Student: This site includes a tryptophan among the aromatic side chains of a β-sheet. The target is an archaeal DUF4178 domain-containing protein: MIVEWLSFGALVIYAYLTYLIVKEKYNPLVSFYLNGLKEKSHIGFNMDNMSKVEVEVFGIVWVKVNNKLFEFKDGFYGNKKHWILQPKTKVFGHFYLSSLEDDKGIKIEDFLRKNKKNSISFSVEIKYRRILKNKFLRRILKNKGKKTSPQKYFHNFEDGDFWLDV

The starting design is a 74-residue minibinder: SEELERLAEEFAEIARSIVAGHPDLVVEARIDDDDIVEIILKRDGKEVFRFAFSAHFADSIRDEHKERIREFLQ

How do they meet?

Tutor: Every structure and outcome here is computed, with no affinity measured. The binder's third strand pairs with the target's backbone at Lys90 and Phe92, and binder Ala52 touches the tryptophan, Trp83. The binder's second helix lies against target Phe92, His94 and Tyr96, while its Asp32 and Glu38 form salt bridges with target Lys80. Each variant is compared with the working design, the best so far.

Student: Would R50E, F51H, A52Y and F57I together mature affinity?

Tutor: No, predicted affinity erodes sharply, and no reliable pose emerges. The original residues touch target Val91, Phe92, His94, Trp83 and Tyr96. Tyrosine may crowd the space alanine occupies, but the substitutions cannot be judged separately.

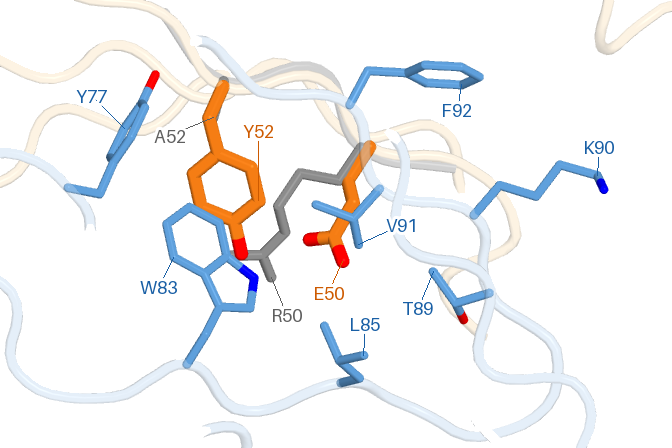
A52Y and R50E laid onto the earlier pose near target Tyr77, Trp83 and Val91, with old side chains gray, new ones orange and target residues blue. These views use one predicted model apiece and draw its polar contacts as dashes; the discussion ignores those that don't recur across predictions.

Student: Does F57L alone retain less affinity?

Tutor: No, it is predicted to retain about the same. Phenylalanine rests on target Tyr96, and leucine also reaches His42 and His94. Binder Glu64 trades packing on His94 for a salt bridge with target Lys38. An aromatic ring seems optional here, but the working design stays.

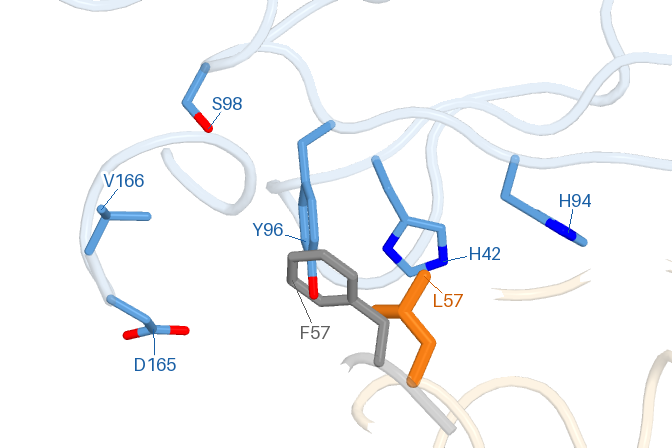
F57L beside target His42, His94 and Tyr96.

Student: Do E47D, R50I, F57L and H65F reduce binding?

Tutor: No, they increase predicted binding, and this becomes the working design. Ile50 keeps the backbone bonds and adds target Thr89 to its Val91 contact, plausibly because a branched hydrophobic residue suits that strand surface. Asp47 still hydrogen-bonds to Thr89 but stops packing against it, Leu57 spreads as before, and position 65 makes no lasting contact. No single substitution can claim the gain.

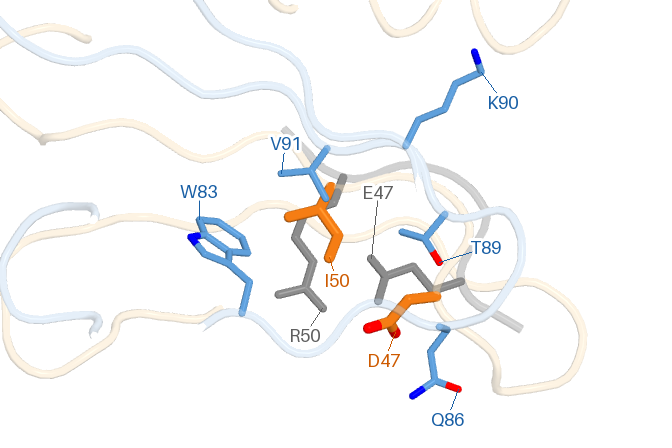
R50I and E47D near target Gln86, Thr89 and Val91.

Student: Would you expect A52Q, H56D, L57F and R68K to loosen the hold?

Tutor: Yes, the modelled hold loosens greatly, leaving no dependable pose. Glutamine may be too long for Ala52's place against target Trp83, though the residues touching target Tyr96 and Phe92 change too.

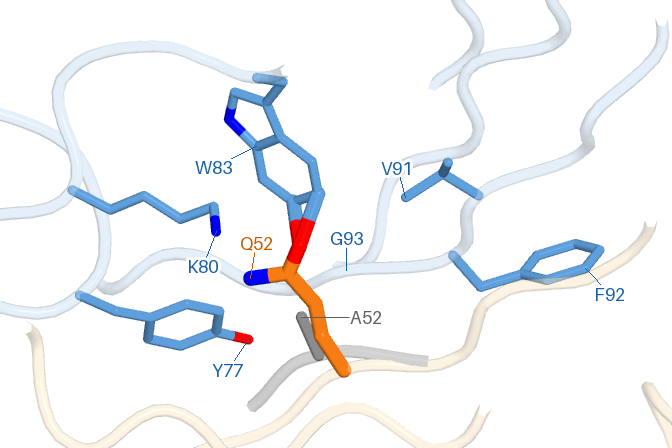
A52Q near target Tyr77, Trp83 and Phe92.

Student: Is binding enhanced by A52S with L57M?

Tutor: No, predicted binding is greatly diminished, and the pose is uncertain. Serine adds a hydroxyl near target Trp83, and methionine puts a more flexible chain where leucine meets His42, His94 and Tyr96. The old contacts don't explain so large a loss from such modest changes.

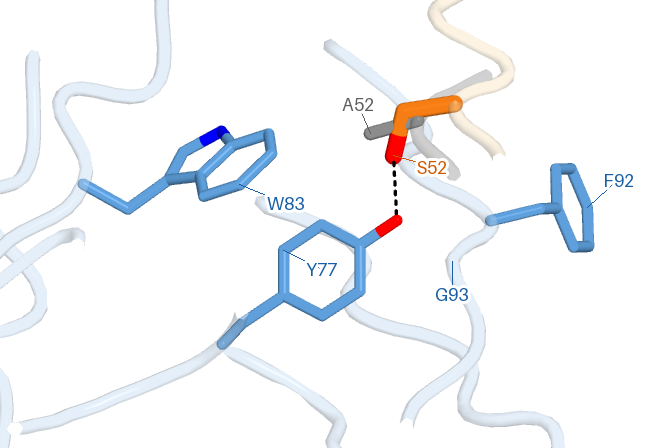
A52S near target Tyr77 and Trp83.

Student: Would K46R with H56G tighten or loosen the grip?

Tutor: Tighten it, by prediction, and both are carried forward. Arg46 only grazes target Gln86, where lysine had no lasting contact. Gly56 replaces histidine's packing on target Tyr96 with a backbone hydrogen bond, perhaps by allowing a closer approach. Binder Asp33 and Phe72 also gain contacts with target Asn79 and Lys90.

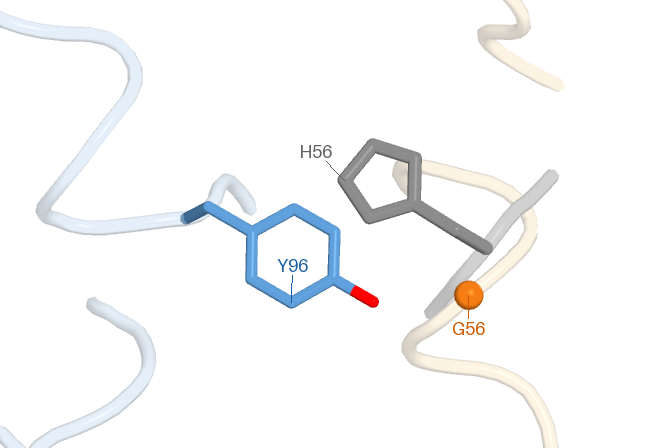
H56G beside target Tyr96.

Student: Would D34N count as affinity-maturing?

Tutor: No, it erodes predicted affinity. Unlike aspartate, asparagine in this binder loop packs against target Asn79 and hydrogen-bonds to it. However, binder Asp33 loses Asn79 and Ser54 stops packing on target Tyr96, so the new bond may not repay what it displaces.

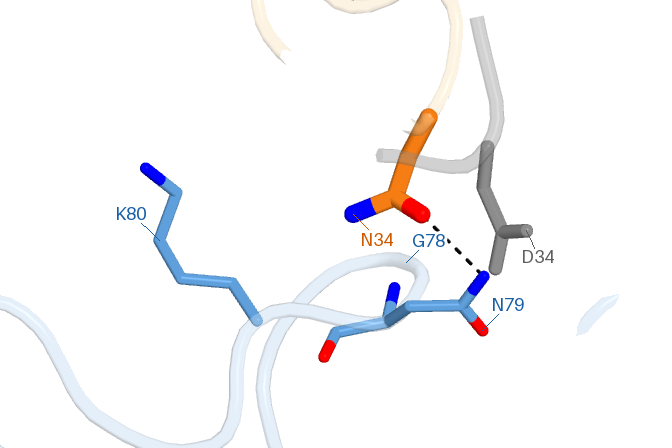
D34N near target Gly78, Asn79 and Lys80.

Student: Does the variant with I36L and I61D retain less affinity?

Tutor: Yes, far less in the prediction. Leu36 keeps target Tyr77 and adds Trp83. Asp61 gives up isoleucine's packing on target His94 and merely brushes Lys38 and His42, while binder Ala52 loses a backbone bond to His94. A charge replacing a hydrophobic contact is the likelier cause, though it is not isolated.

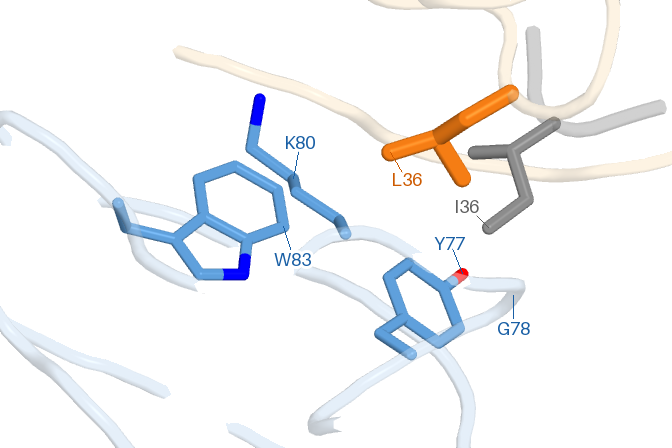
I36L near target Tyr77 and Trp83.

Student: Do I50V and L57F reduce binding?

Tutor: Yes, predicted binding drops steeply. The shorter Val50 keeps target Val91 but loses Trp83 and Thr89. Phe57 touches the same residues as leucine, yet binder Ala52 loses its backbone pairing with target His94. Since phenylalanine and leucine were comparable earlier, I suspect the valine or the combination.

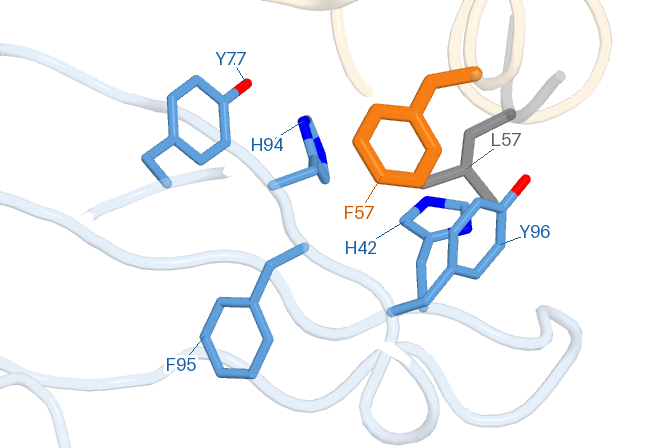
L57F near target His42, His94, Phe95 and Tyr96.

Student: Would you expect V48I with F53H to loosen the hold?

Tutor: Yes, it loosens in the model. Ile48 keeps the backbone bond to target Lys90, and His53, like phenylalanine, only skims target Tyr77 and His94. These contacts leave the loss unexplained.

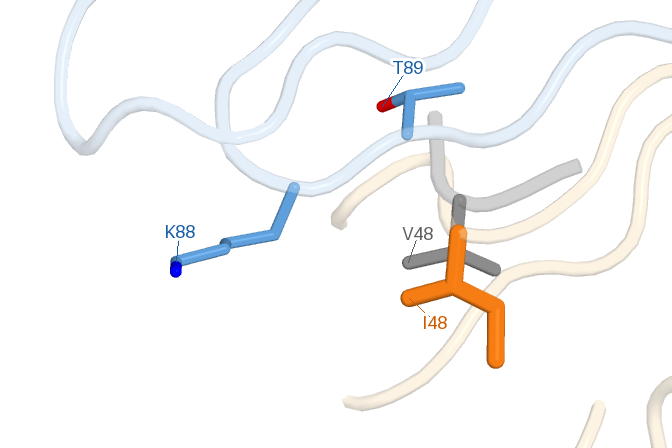
V48I near target Lys88 and Thr89.

Student: Is binding enhanced by A52E with R68S?

Tutor: No, it is predicted to be much diminished, with no trustworthy pose. Glutamate brings bulk and charge where Ala52 pairs with target Phe92 and His94, and serine is probably too short to rest on Phe92 as Arg68 does. Either could contribute.

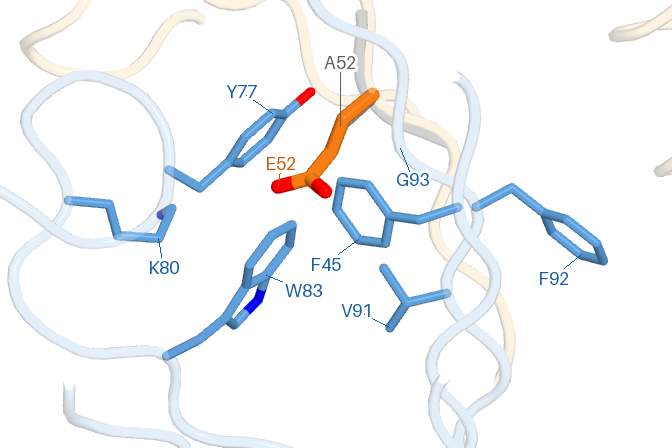
A52E laid onto the earlier pose near target Tyr77, Trp83 and Phe92.

Student: Would K66R tighten or loosen the grip?

Tutor: Likely neither, according to the prediction. Both side chains are positive and neither stays in contact with the target. Lysine is kept.

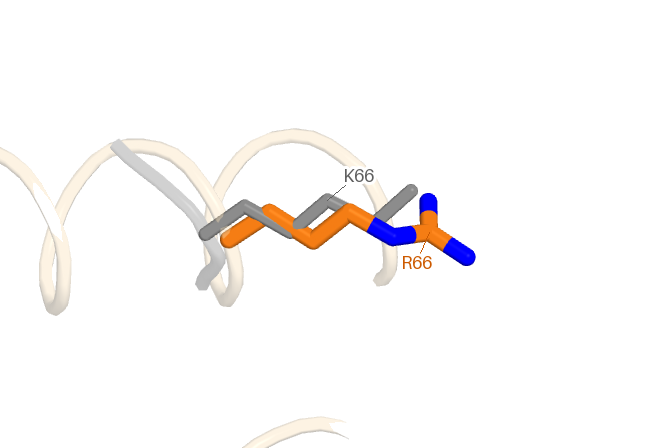
K66R, with no target residue near enough to draw.

Student: Would D32G, D34H, R46K and I50P mature affinity?

Tutor: No, computed affinity erodes. Gly32 forfeits the salt bridge to target Lys80, His34 hardly reaches target Asp74, and Lys46 meets target Gln86 but sits near the like-charged Lys133. Pro50, lacking an amide hydrogen, loses the backbone bond to target Lys90, and binder Asp47 lets go of Gln86 and Thr89. That end of the strand pairing seems to fray.

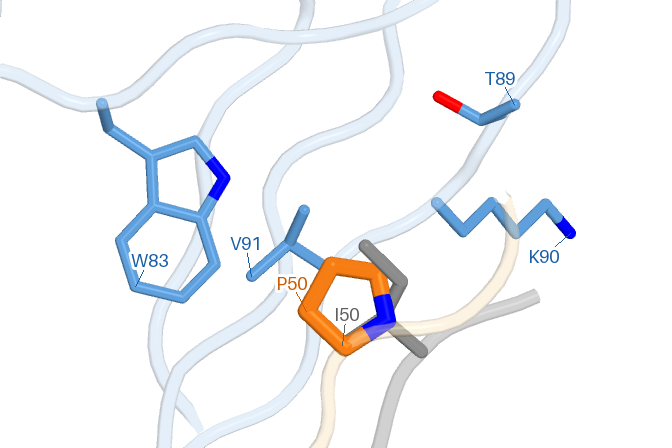
I50P near target Trp83, Thr89, Lys90 and Val91.

Student: Does the variant with D32N, I50Y, L57F and E64D retain less affinity?

Tutor: Yes, much less is predicted, and it finds no convincing pose. Asn32 lacks the charge that pairs with target Lys80, Tyr50 may overfill the space by Trp83, and Asp64 may fall short of His94. Phe57 also adds bulk, so the cause is unresolved.

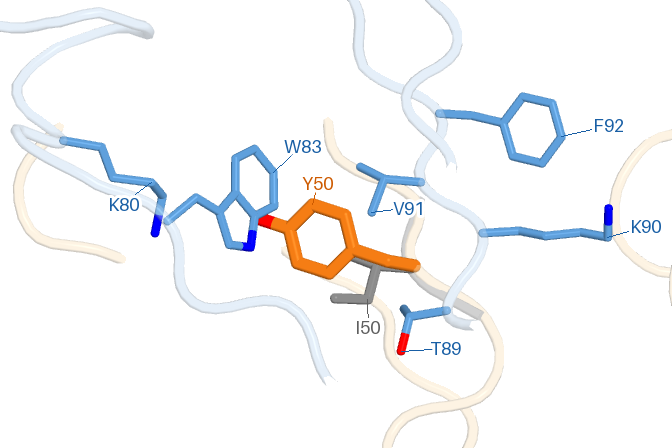
I50Y laid onto the earlier pose near target Trp83, Thr89 and Val91.

Student: Do A52P, G56D, L57F and R68K reduce binding?

Tutor: Yes, the predicted reduction is large, again without a reliable pose. Proline cannot donate a backbone hydrogen bond, which probably disrupts Ala52's pairing with the target strand. The other substitutions alter residues touching target Tyr96 and Phe92, and may share the cost.

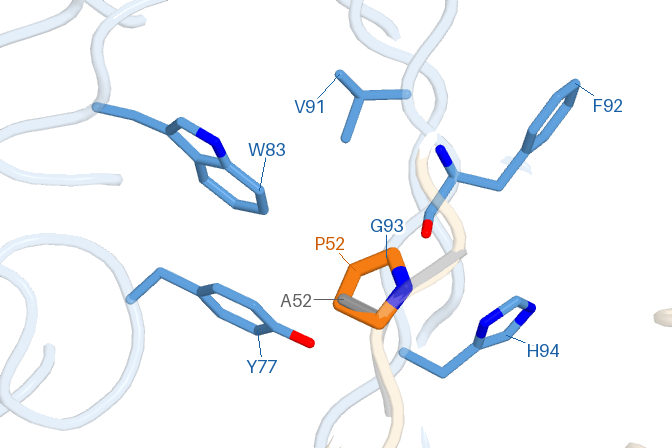
A52P laid onto the earlier pose near target Phe92, Gly93 and His94.

Student: Would you expect S54P to loosen the hold?

Tutor: No, the modelled hold tightens, making this the working design. Serine's backbone bond to target His94 goes, but proline packs on both His94 and Tyr96. Binder Phe53 also settles against His94 as Leu57 leaves it. At the strand's end, a rigid ring against aromatic side chains may outweigh one hydrogen bond.

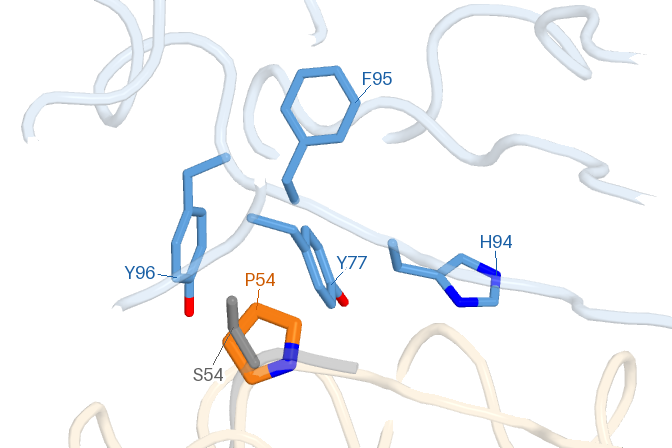
S54P beside target His94 and Tyr96.

Student: Is binding enhanced by P54Y with L57S?

Tutor: No, predicted binding is diminished. Tyr54 keeps target Tyr96, reaches Tyr77 and hydrogen-bonds to the Gly78 backbone, but leaves His94, as does binder Phe53. The small, polar Ser57 keeps target His42 and loses Tyr96. The new contacts apparently fail to make up for the lost packing.

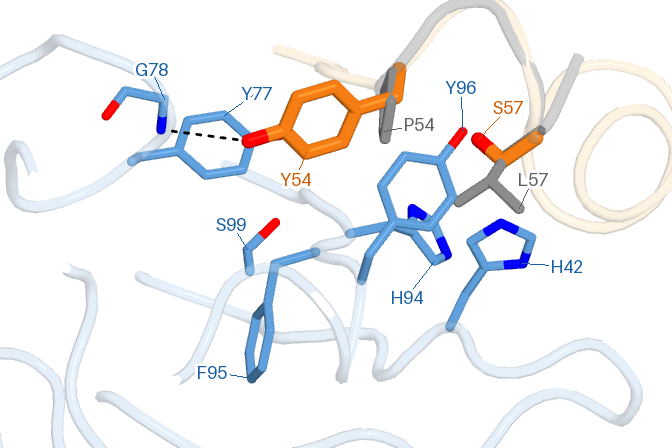
P54Y and L57S near target His42, Tyr77, Gly78, His94 and Tyr96.

Student: Would A52S alone tighten or loosen the grip?

Tutor: Likely neither, as predicted binding is about level, so alanine stays. Serine preserves the backbone pairing with target Phe92 and His94 and adds hydrogen bonding to Tyr77. Its earlier loss alongside L57M may therefore reflect the methionine, the combination or the different working design.

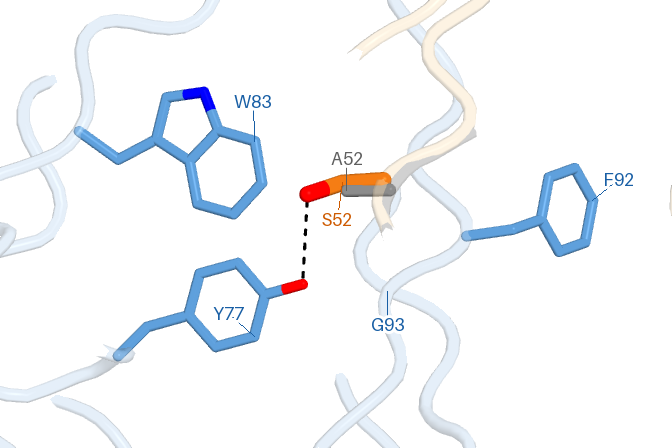
A52S near target Tyr77, Trp83, Phe92 and Gly93.

Student: Which design is best overall?

Tutor: The one carrying K46R, E47D, R50I, S54P, H56G, F57L and H65F. It is predicted to bind far better than the start, with a confidently modelled interface: SEELERLAEEFAEIARSIVAGHPDLVVEARIDDDDIVEIILKRDGRDVFIFAFPAGLADSIRDEFKERIREFLQ

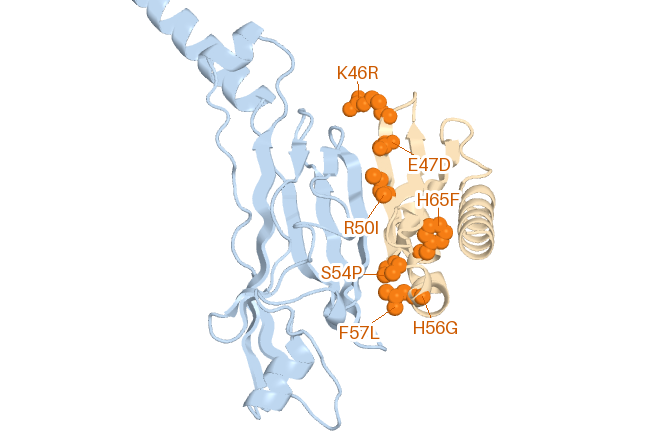
The final complex, with the target pale blue, the binder pale orange and side chains that differ from the start as orange spheres.

Student: What does this target want from a binder?

Tutor: The predictions favor a strand whose residues 48, 50 and 52 pair with the backbone of target Lys90, Phe92 and His94. On the binder, they favor isoleucine at 50 against Thr89 and Val91, a small alanine or serine at 52, and proline at 54 against His94 and Tyr96. Phe49, Phe51 and Arg68 cover target Phe92, while hydrophobic residues at 57 and 61, with Glu64, meet His42, His94 and Tyr96. Ile36 rests on target Tyr77, and acids at 32 and 38 complement Lys80.

The predictions disfavor variants with proline inside the paired stretch, bulk or charge at 52, a smaller or much larger residue at 50, or small polar residues at 57 and 61. Those warnings come from combined substitutions, so each remains an inference.